# Shaping a nanobody against an Azospirillum transglycosylase SLT domain-containing protein

Target sequence: MPAGLLASALLVAATPALADRAPKGIAAVPPQCLDMAAVEWQVPADALRLILAVEQGTPGACSANSNGTKDCGPGQINSIWFPVIAAGRVPPEVVQQALTFDPCYNIRVTAWILRREIDAVGWENFWTAVGNYHSRTPEFHARYLRRVIEAAKSLSSQPK

Starting nanobody (VHH) sequence: QWQLVESGGGLVQAGGSLRLSCTASGFIFSDYAMGWYRQTAGNEREWVAWILPGDSTVYADSVKGRFTISRDNAKNTVYLQMNSLKPEDTAVYYCAAINLPLWLRGQRKYWGQGTPVTVSS

The predicted pose of the binder on its target:
């Protein structure tokens, strides 16, 4: 198995530590989990790919925010959601653990959040919903959408 | 029909150890998050520990370093190893199970009947 260690090192050429080689973005989520999440919550699968491409989250990791919250896993799901998802059925810490370490669970919740945003603003305002996934603060919202556009260009120019 | 059956409770001196077991049937055990709760007289059930389908674990602050949750999917069984027991750990301990991927839709949480633990001083 690790006879491919050299091949793995070649695939991750600029690699300071093993944790830095963890899959991120679209690569962090099994494609079938993403497709199933899109069907389950009736959101475009490509929108989920764009969110992952911009968020660049990694299973097993959370990123601290300056406001005391954190963003966890491939979809970078913010900790304000943990009590909402737990809904008194489990401790919010269980939700954090699942979102951090289970990429298929993470993408299901990403899709659910996007569905909630679509429902809130209407389908005709779809890109507002995508921006709201990240932030309702105008500067952060606008910056995010510019990154989504760049990711869309990059994805459409790549062989699948 | 689903079933959760706890065992291993009993009387133990402070500083001692006990191992609780909970055997499950009637659902796909490996798909479920498994948890332990405890309840003292006059109080609400409080969570103690959870173990996720991928074996990652979460502990309440009051038991960290003393209790260990584990699972054996081949035996459909979750365990709680309780070390360095204190009189404050005296409670009825309950096993719980929930299907983590479906809880966003009000998914059913299953409960066992409970196993009493008494820690004498």
């Amino acid at each position: 198995m690790p006879a491919g260690l050299l091949a793995s090192a070649l695939l991750v050429a600029a690699t300071p530590a093993l944790a830095d080689r963890a899959p991120k973005g679209i690569a962090a989520v099994p494609p079938q989990c993403l497709d199933m999440a899109a069907v389950e919550w009736q959101v475009p699968a490509d929108a989920l790919r764009l969110i992952l491409a911009v968020e660049q989250g990694t299973p097993g990791a959370c990123s601290a925010n300056s406001n005391g919250t954190k963003d966890c896993g491939p979809g970078q799901i913010n900790s304000i959601w943990f009590p909402v998802i737990a809904a008194g059925r489990v401790p919010p810490e269980v939700v954090q653990q699942a979102l951090t370490f289970d990429p298929c669970y993470n993408i299901r919740v990403t899709a659910w959040i996007l569905r909630r945003e679509i429902d809130a603003v209407g389908w005709e305002n779809f890109w507002t919903a995508v921006g709201n996934y990240h932030s309702r603060t105008p500067e952060f919202h606008a910056r995010y959408l510019r990154r989504v556009i760049e990711a869309a260009k990059s994805l459409s120019s790549q062989p699948k | 029909q689903w079933q959760l059956v706890e065992s291993g409770g009993g009387l133990v001196q402070a500083g001692g150890s006990l191992r609780l077991s909970c055997t499950a049937s009637g659902f796909i055990f490996s798909d479920y998050a498994m948890g332990w709760y405890r309840q003292t007289a006059g109080n609400e059930r409080e969570w103690v520990a959870w173990i996720l389908p991928g074996d990652s674990t979460v502990y309440a602050d009051s038991v960290k370093g003393r209790f260990t949750i584990s699972r054996d999917n081949a035996k459909n069984t979750v365990y709680l190893q309780m070390n360095s027991l204190k009189p404050e750990d005296t409670a009825v301990y309950y096993c719980a199970a929930i299907n983590l991927p479906l809880w966003l839709r009000g998914q059913r949480k299953y409960w066992g009947q409970g196993t009493p633990v008494t820690v004498s001083s």

The site on this Azospirillum protein combines helical surfaces with a loop carrying R89, V90 and P91. The nanobody's CDR2 lies against target V94, Q97 and A98, while CDR3 reaches target E40, W41, I85 and Y105. Numbering runs sequentially along each chain, without an antibody scheme, and mutations always belong to the binder.

Every structure, gain, loss and unchanged result here is computed, not measured. Each candidate is built on the baseline, the best design so far, and compared with it.

## 1. W103F, R108P, K109P

Do W103F, R108P and K109P reduce affinity for the target? No, predicted affinity rises greatly. In CDR3, W103 contacts target I85, V90 and V95 and hydrogen-bonds to target Y105, whereas the smaller F103 rests against target A86 and R89. P108 grazes that arginine, and P109 stays against it without the lysine's hydrogen bond. The prolines may stiffen the loop usefully, though no mutation is tested alone. All three enter the baseline.

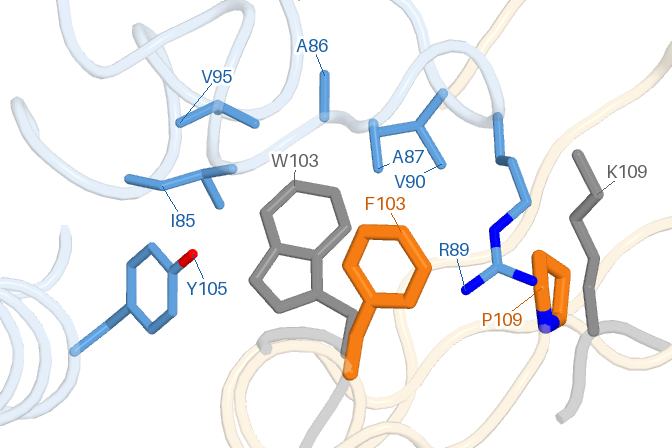
W103F and K109P near target I85, A86, R89 and Y105, with old side chains gray, new ones orange and target residues blue. In every panel, a dashed line is a polar contact in that particular model; a bond that most other predictions lack is treated as absent in the text.

## 2. V58I, F103Y

Is V58I with F103Y affinity-enhancing, affinity-reducing or affinity-neutral? Affinity-neutral, by prediction. In CDR2, I58 extends valine's contact with target Q97 to E93 and V94. Y103 keeps the phenylalanine's contacts and adds a hydrogen bond to the backbone of target A86. These additions bring no clear benefit, so the baseline stays.

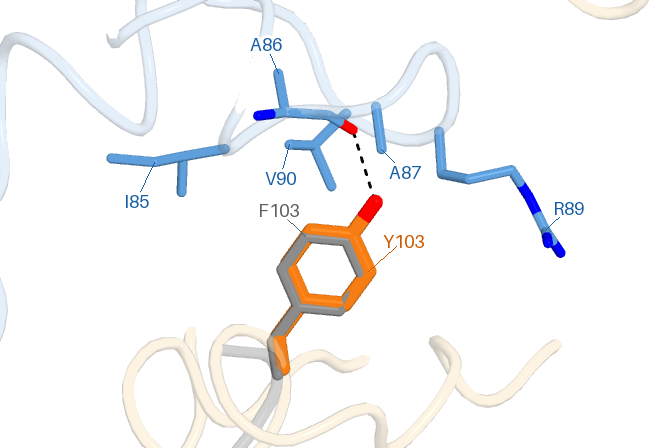
F103Y beside target I85, A86 and R89.

## 3. V58T, L104N, R105F

What happens to binding with V58T, L104N and R105F? It is predicted to fall sharply. In CDR3, L104 occupies a hydrophobic patch of target W41, I85, V109 and W112, which polar asparagine abandons. F105 cannot keep the arginine's salt bridge to target E40. The pose shifts, and T58 trades target Q97 for E93 and V94. Losing two CDR3 anchors is a plausible cause.

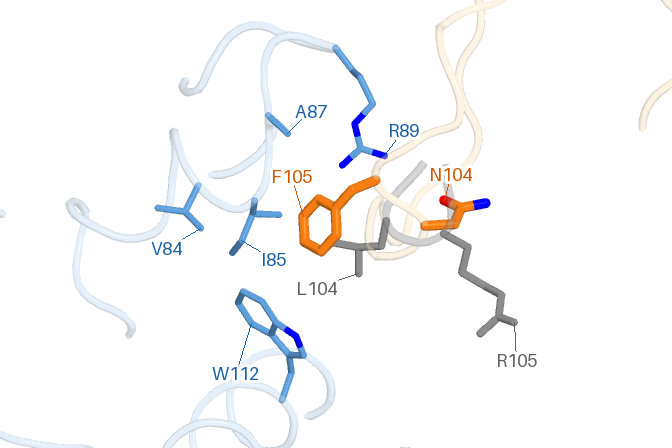
L104N and R105F near target I85, R89 and W112, with the old binder laid onto the new pose.

## 4. V58R, P101W

Do V58R and P101W bring stronger binding than the baseline's? No, modelled binding is much weaker. In the baseline, V58 meets target Q97, and CDR3's P101 sits against target Y105 and R108. The candidate cannot be placed reliably, so crowding by the two larger side chains is only a guess.

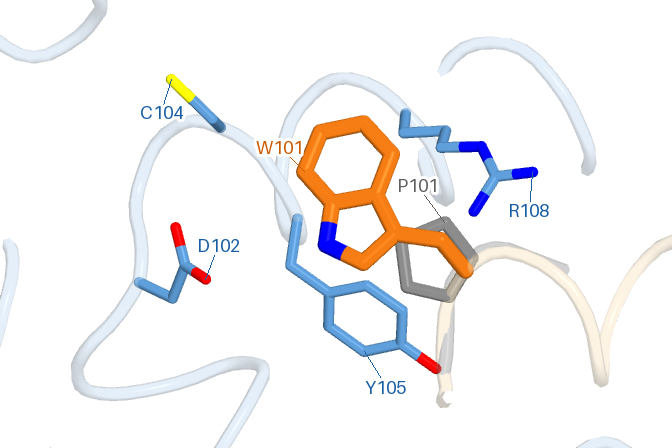
P101W with target D102, C104, Y105 and R108.

## 5. F103Y, R105F, P108V

How do F103Y, R105F and P108V look for binding? Poor, with a large predicted loss. F105 still touches target W41 but gives up the salt bridge to E40. Y103 gains hydrogen bonds to target I85 and R89, and V108 skims R89 as proline does. Since candidate 2 tolerates F103Y, suspicion falls on the lost charge or a looser loop.

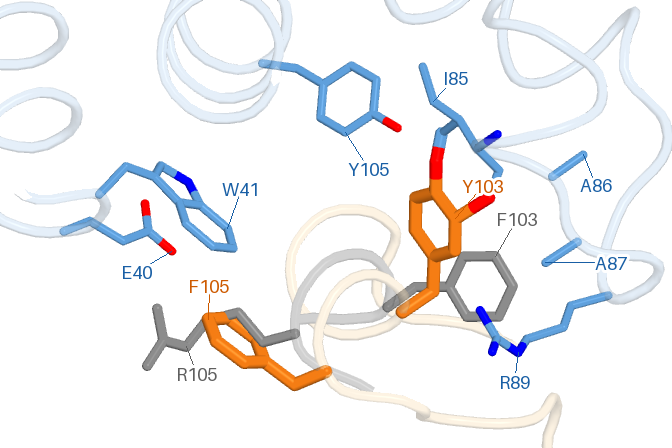
F103Y and R105F among target E40, W41, I85 and R89.

## 6. V58T, F103L

Do V58T and F103L reduce affinity? No, computed affinity seems steady, and the baseline stays. L103 meets target A86 and R89 just as phenylalanine does, suggesting that an aromatic ring is unnecessary here. T58 has only a light touch on target Q97, while binder T57 gains a backbone hydrogen bond to that glutamine.

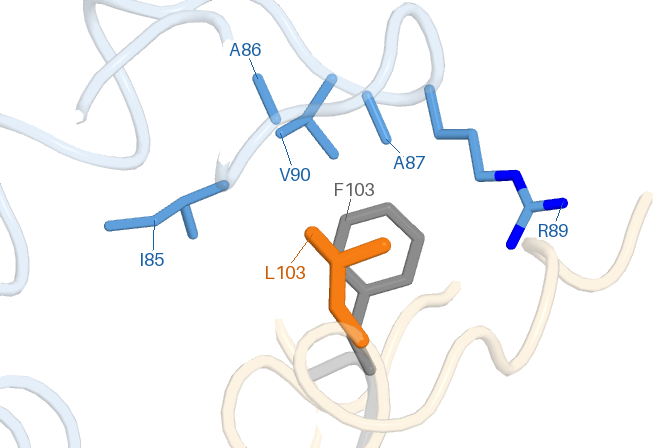
F103L beside target A86, R89 and V90.

## 7. L52D, T57P, V58L

Which category fits L52D, T57P and V58L: enhancing, reducing or neutral? They are predicted to be affinity-reducing. In CDR2, L52 lies against target Q97 and A98, but aspartate hardly reaches Q97. P57 remains peripheral, binder S56 loses its contact, and L58 adds target E93 and V94. Putting a charge in place of a nonpolar contact may outweigh that addition.

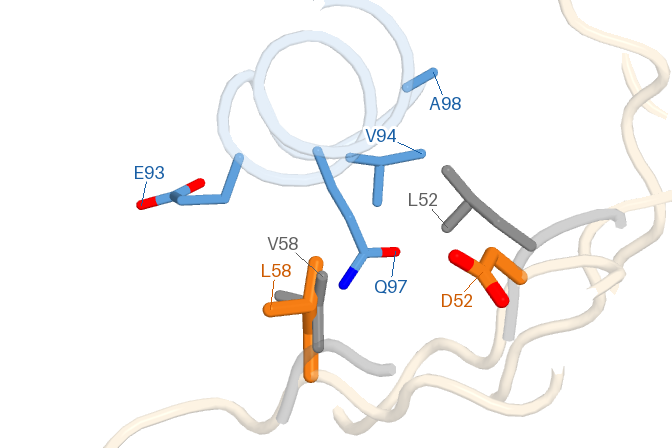
V58L and L52D along target E93, V94, Q97 and A98.

## 8. L52S, I98M

What becomes of binding with L52S and I98M? It likely drops steeply, according to the prediction. No dependable pose emerges. Serine may be too small and polar to replace L52 against target Q97 and A98, and flexible methionine may suit target V90 less well than CDR3's branched I98.

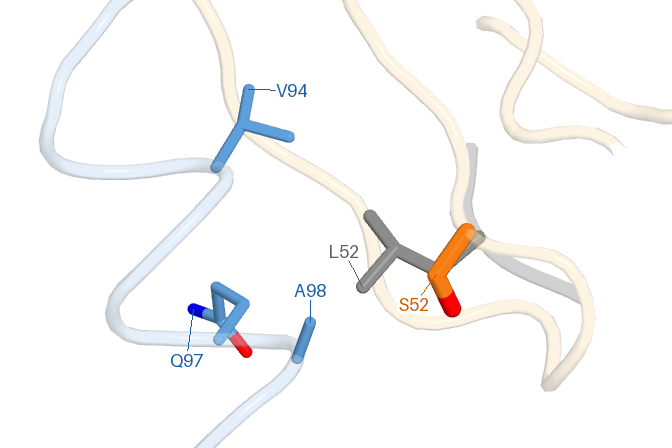
L52S with target V94, Q97 and A98.

## 9. I98L, L104Q

Do I98L and L104Q strengthen binding over the baseline? No, predicted binding weakens. L98 preserves the contact with target V90, but Q104 keeps only target W41 from the leucine's hydrophobic patch. Binder P101 also leaves target Y105 and R108. A polar amide on a greasy surface seems the likelier problem.

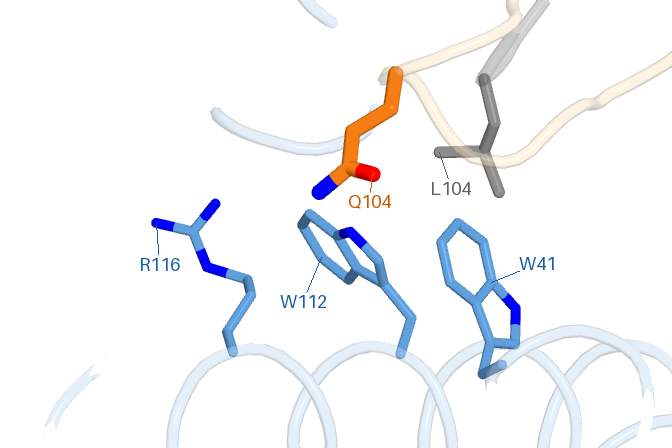
L104Q near target W41, W112 and R116, with the old binder laid onto the new pose.

## 10. W50L, L104P, R105F

What is the outlook for W50L, L104P and R105F? Poor: computed binding deteriorates badly, and the pose is uncertain. In the baseline, CDR2's broad W50 covers target V90, P91 and V94, which leucine would probably struggle to match. The other mutations remove the leucine from the hydrophobic patch and the charge facing target E40, so any of the three could contribute.

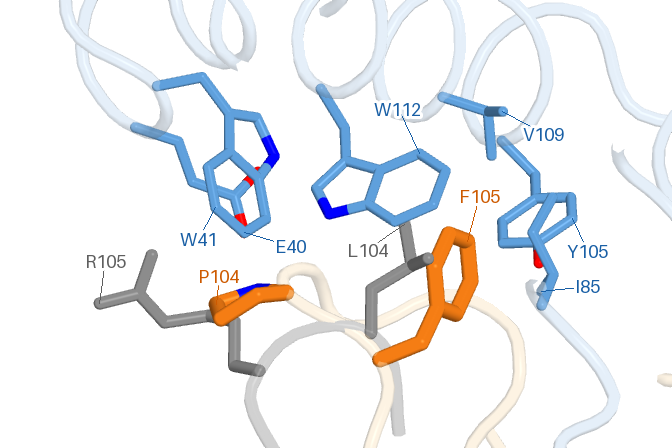
L104P and R105F near target E40, W41 and W112, with the variant laid onto the earlier design's pose.

## 11. L52F, S56R, V58T

Do L52F, S56R and V58T lower affinity? No, predicted affinity holds about level. F52 retains target Q97 and A98 and adds V94, R56 moves from target Q97 to F101, and T58 only brushes Q97. This part of CDR2 appears to accept a larger hydrophobic residue at 52, but the baseline is unchanged.

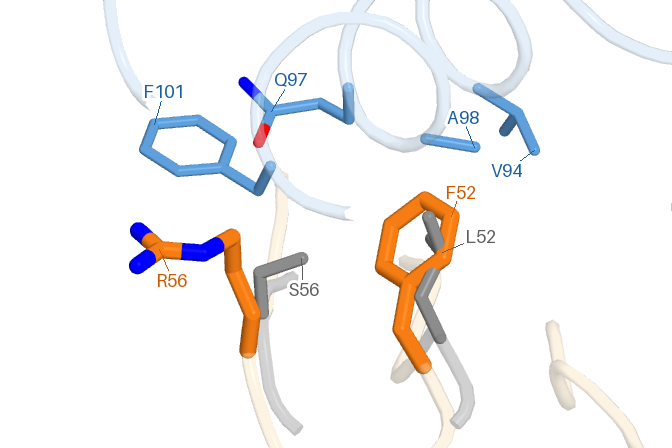
L52F and S56R beside target V94, Q97, A98 and F101.

## 12. F103R, P108Q

Does F103R with P108Q count as enhancing, reducing or neutral? Strongly affinity-reducing, as modelled. R103 leaves target A86 for W41, and binder P101 loses target Y105 and R108, although Q108 makes fuller contact with target R89. A new positive charge near that arginine, or the missing proline, may rearrange CDR3.

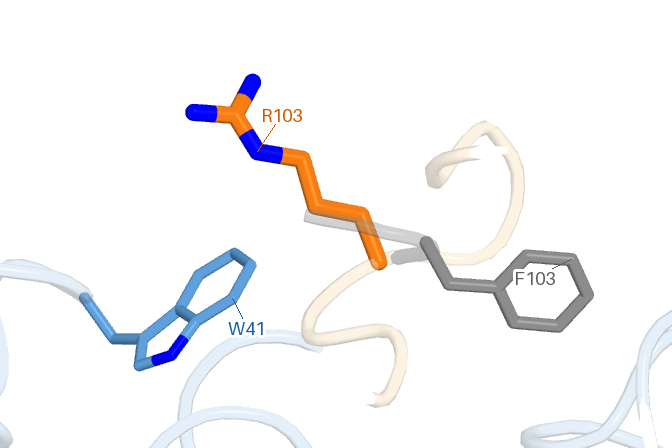
F103R and target W41, with the old binder laid onto the new pose.

## 13. L52Y, L104I

What happens to binding in the L52Y, L104I variant? It is expected to go far down. Without a trustworthy pose, contacts cannot explain why. Tyrosine adds just a hydroxyl to the phenylalanine tolerated near target Q97 and A98, while isoleucine branches differently from the leucine against target W41 and W112. Either site may be sensitive to fine detail.

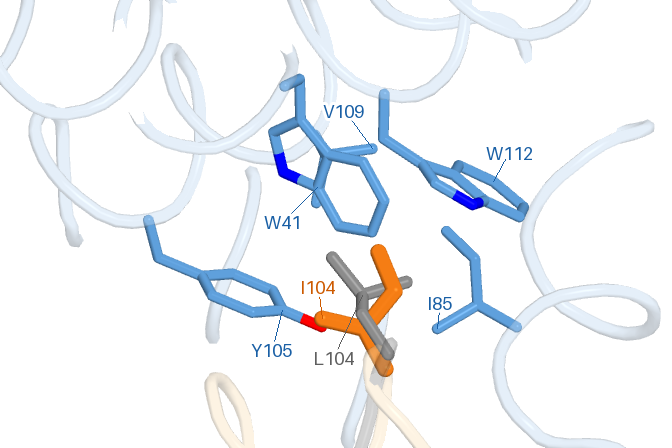
L104I with target W41, I85, V109 and W112.

## 14. T57P, F103W

Do T57P and F103W yield tighter binding than the baseline's? No, predicted binding weakens greatly. W103 keeps target R89, exchanges A86 for I85 and A87, and hydrogen-bonds to the I85 backbone. P57, like threonine, scarcely meets target Q97. The contacts do not explain the loss, though proline could strain CDR2 or tryptophan could be too bulky.

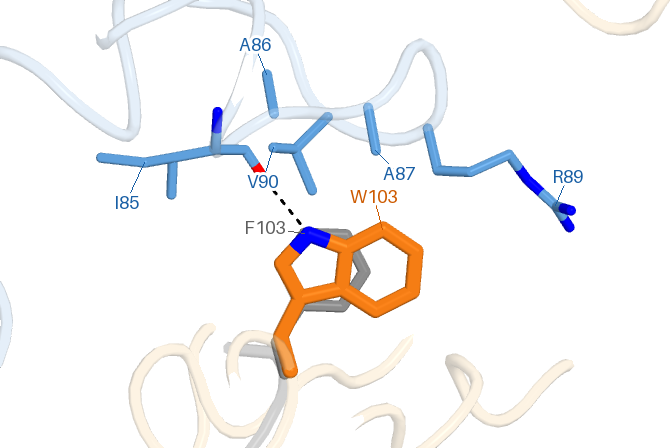
F103W beside target I85, A86, A87 and R89.

## 15. L52N, V58W, F103R

How does binding look with L52N, V58W and F103R? Poor, with a steep computed decline and no reliable placement. The mutations replace nonpolar residues that meet target Q97 and A98 on one side and A86 and R89 on the other. Polarity at 52 and arginine at 103 echo earlier losses, but their effects cannot be separated from added bulk at 58.

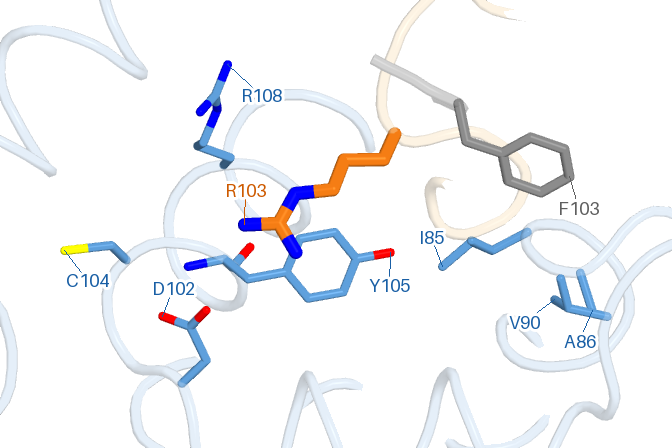
F103R near target I85, A86, Y105 and R108, with the variant laid onto the earlier design's pose.

## 16. L52V, T57V, V58A

Do L52V, T57V and V58A reduce affinity? Yes, predicted affinity decreases sharply. V52 only skims target V94, Q97 and A98, and A58 leaves target Q97 for a faint touch on E93. V57 gains a backbone hydrogen bond to target Q97, apparently too little to offset shortening two side chains along the helix.

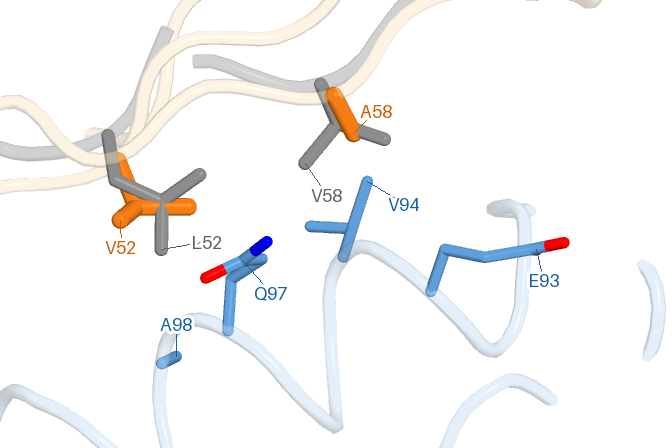
L52V and V58A along target E93, V94, Q97 and A98.

## 17. L100I, P101D, R105Y

Are L100I, P101D and R105Y together enhancing, reducing or neutral? Affinity-reducing, in the prediction. Binder residue 100 moves from target Y105 to A98. D101 forms a salt bridge with target R108 but loses target Y105, while the binder's new tyrosine replaces the salt bridge to target E40 with a hydrogen bond. The new charge pair seems not to repay these losses.

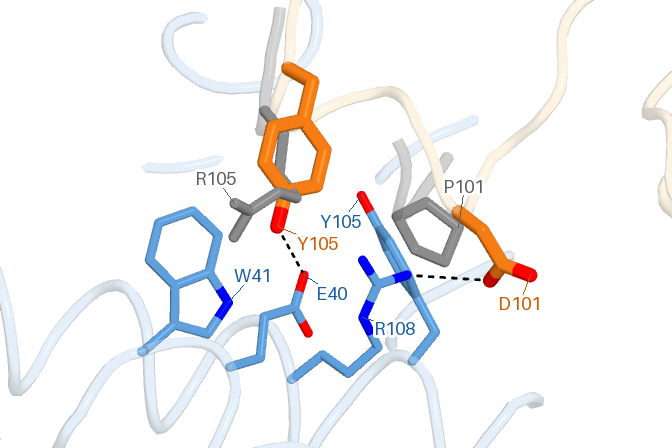
R105Y and P101D with target E40, W41, Y105 and R108.

## 18. S56N, F103A

What happens to binding with S56N and F103A? It is predicted to go up, and both mutations enter the baseline. N56 moves from target Q97 to F101, while A103 leaves target A86 and only grazes R89. Elsewhere, binder V58, I98 and L100 gain target V94, R89 and V90 respectively, though L104 loses target I85. A small residue at 103 may let its neighbours settle closer, but the gain belongs to the pair.

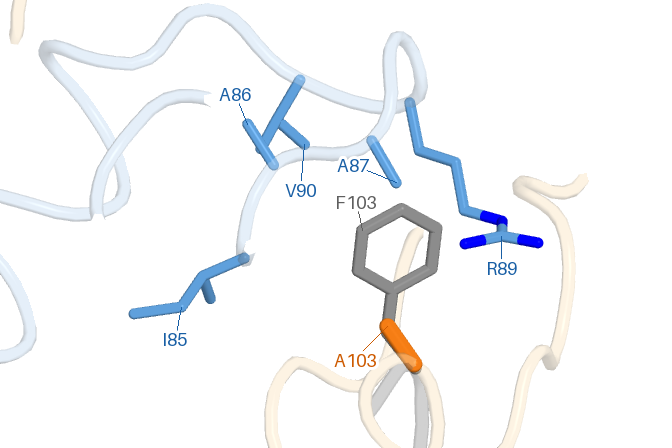
F103A beside target I85, A86, R89 and V90.

## Which design comes out best?

Candidate 18 does, with far stronger predicted binding than the start and a confidently modelled interface. It carries S56N, W103A, R108P and K109P.

Final sequence: QWQLVESGGGLVQAGGSLRLSCTASGFIFSDYAMGWYRQTAGNEREWVAWILPGDNTVYADSVKGRFTISRDNAKNTVYLQMNSLKPEDTAVYYCAAINLPLALRGQPPYWGQGTPVTVSS

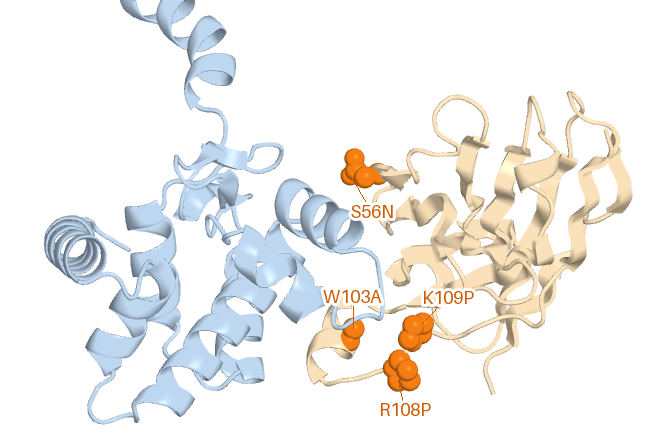
The final complex, with the target pale blue, the binder pale orange and side chains that differ from the start as orange spheres.

## What does this target want from a binder?

The predictions favor nonpolar cover over target V90, P91, V94 and A98, supplied by binder W47, W50, L52, V58, I98 and L100. Leucine or phenylalanine suits 52, and valine, isoleucine or threonine suits 58, with N56 reaching target F101.

In CDR3, they favor P101 against target Y105 and R108, leucine at 104 against target W41, V109 and W112, and arginine at 105 beside target E40. That arginine hydrogen-bonds to the glutamate's backbone in the final design. Prolines at binder 108 and 109 accompany the large gain, and 103 can be as small as alanine.

Because mutations come in groups, the warnings are inferences. The predictions disfavor short or polar residues at binder 52, proline at 57, very large residues at 58, arginine or tryptophan at 103, aromatics at 105, and the replacements tried for P101, L104 and P108. Extra hydrogen bonds or salt bridges do not reliably improve predicted binding.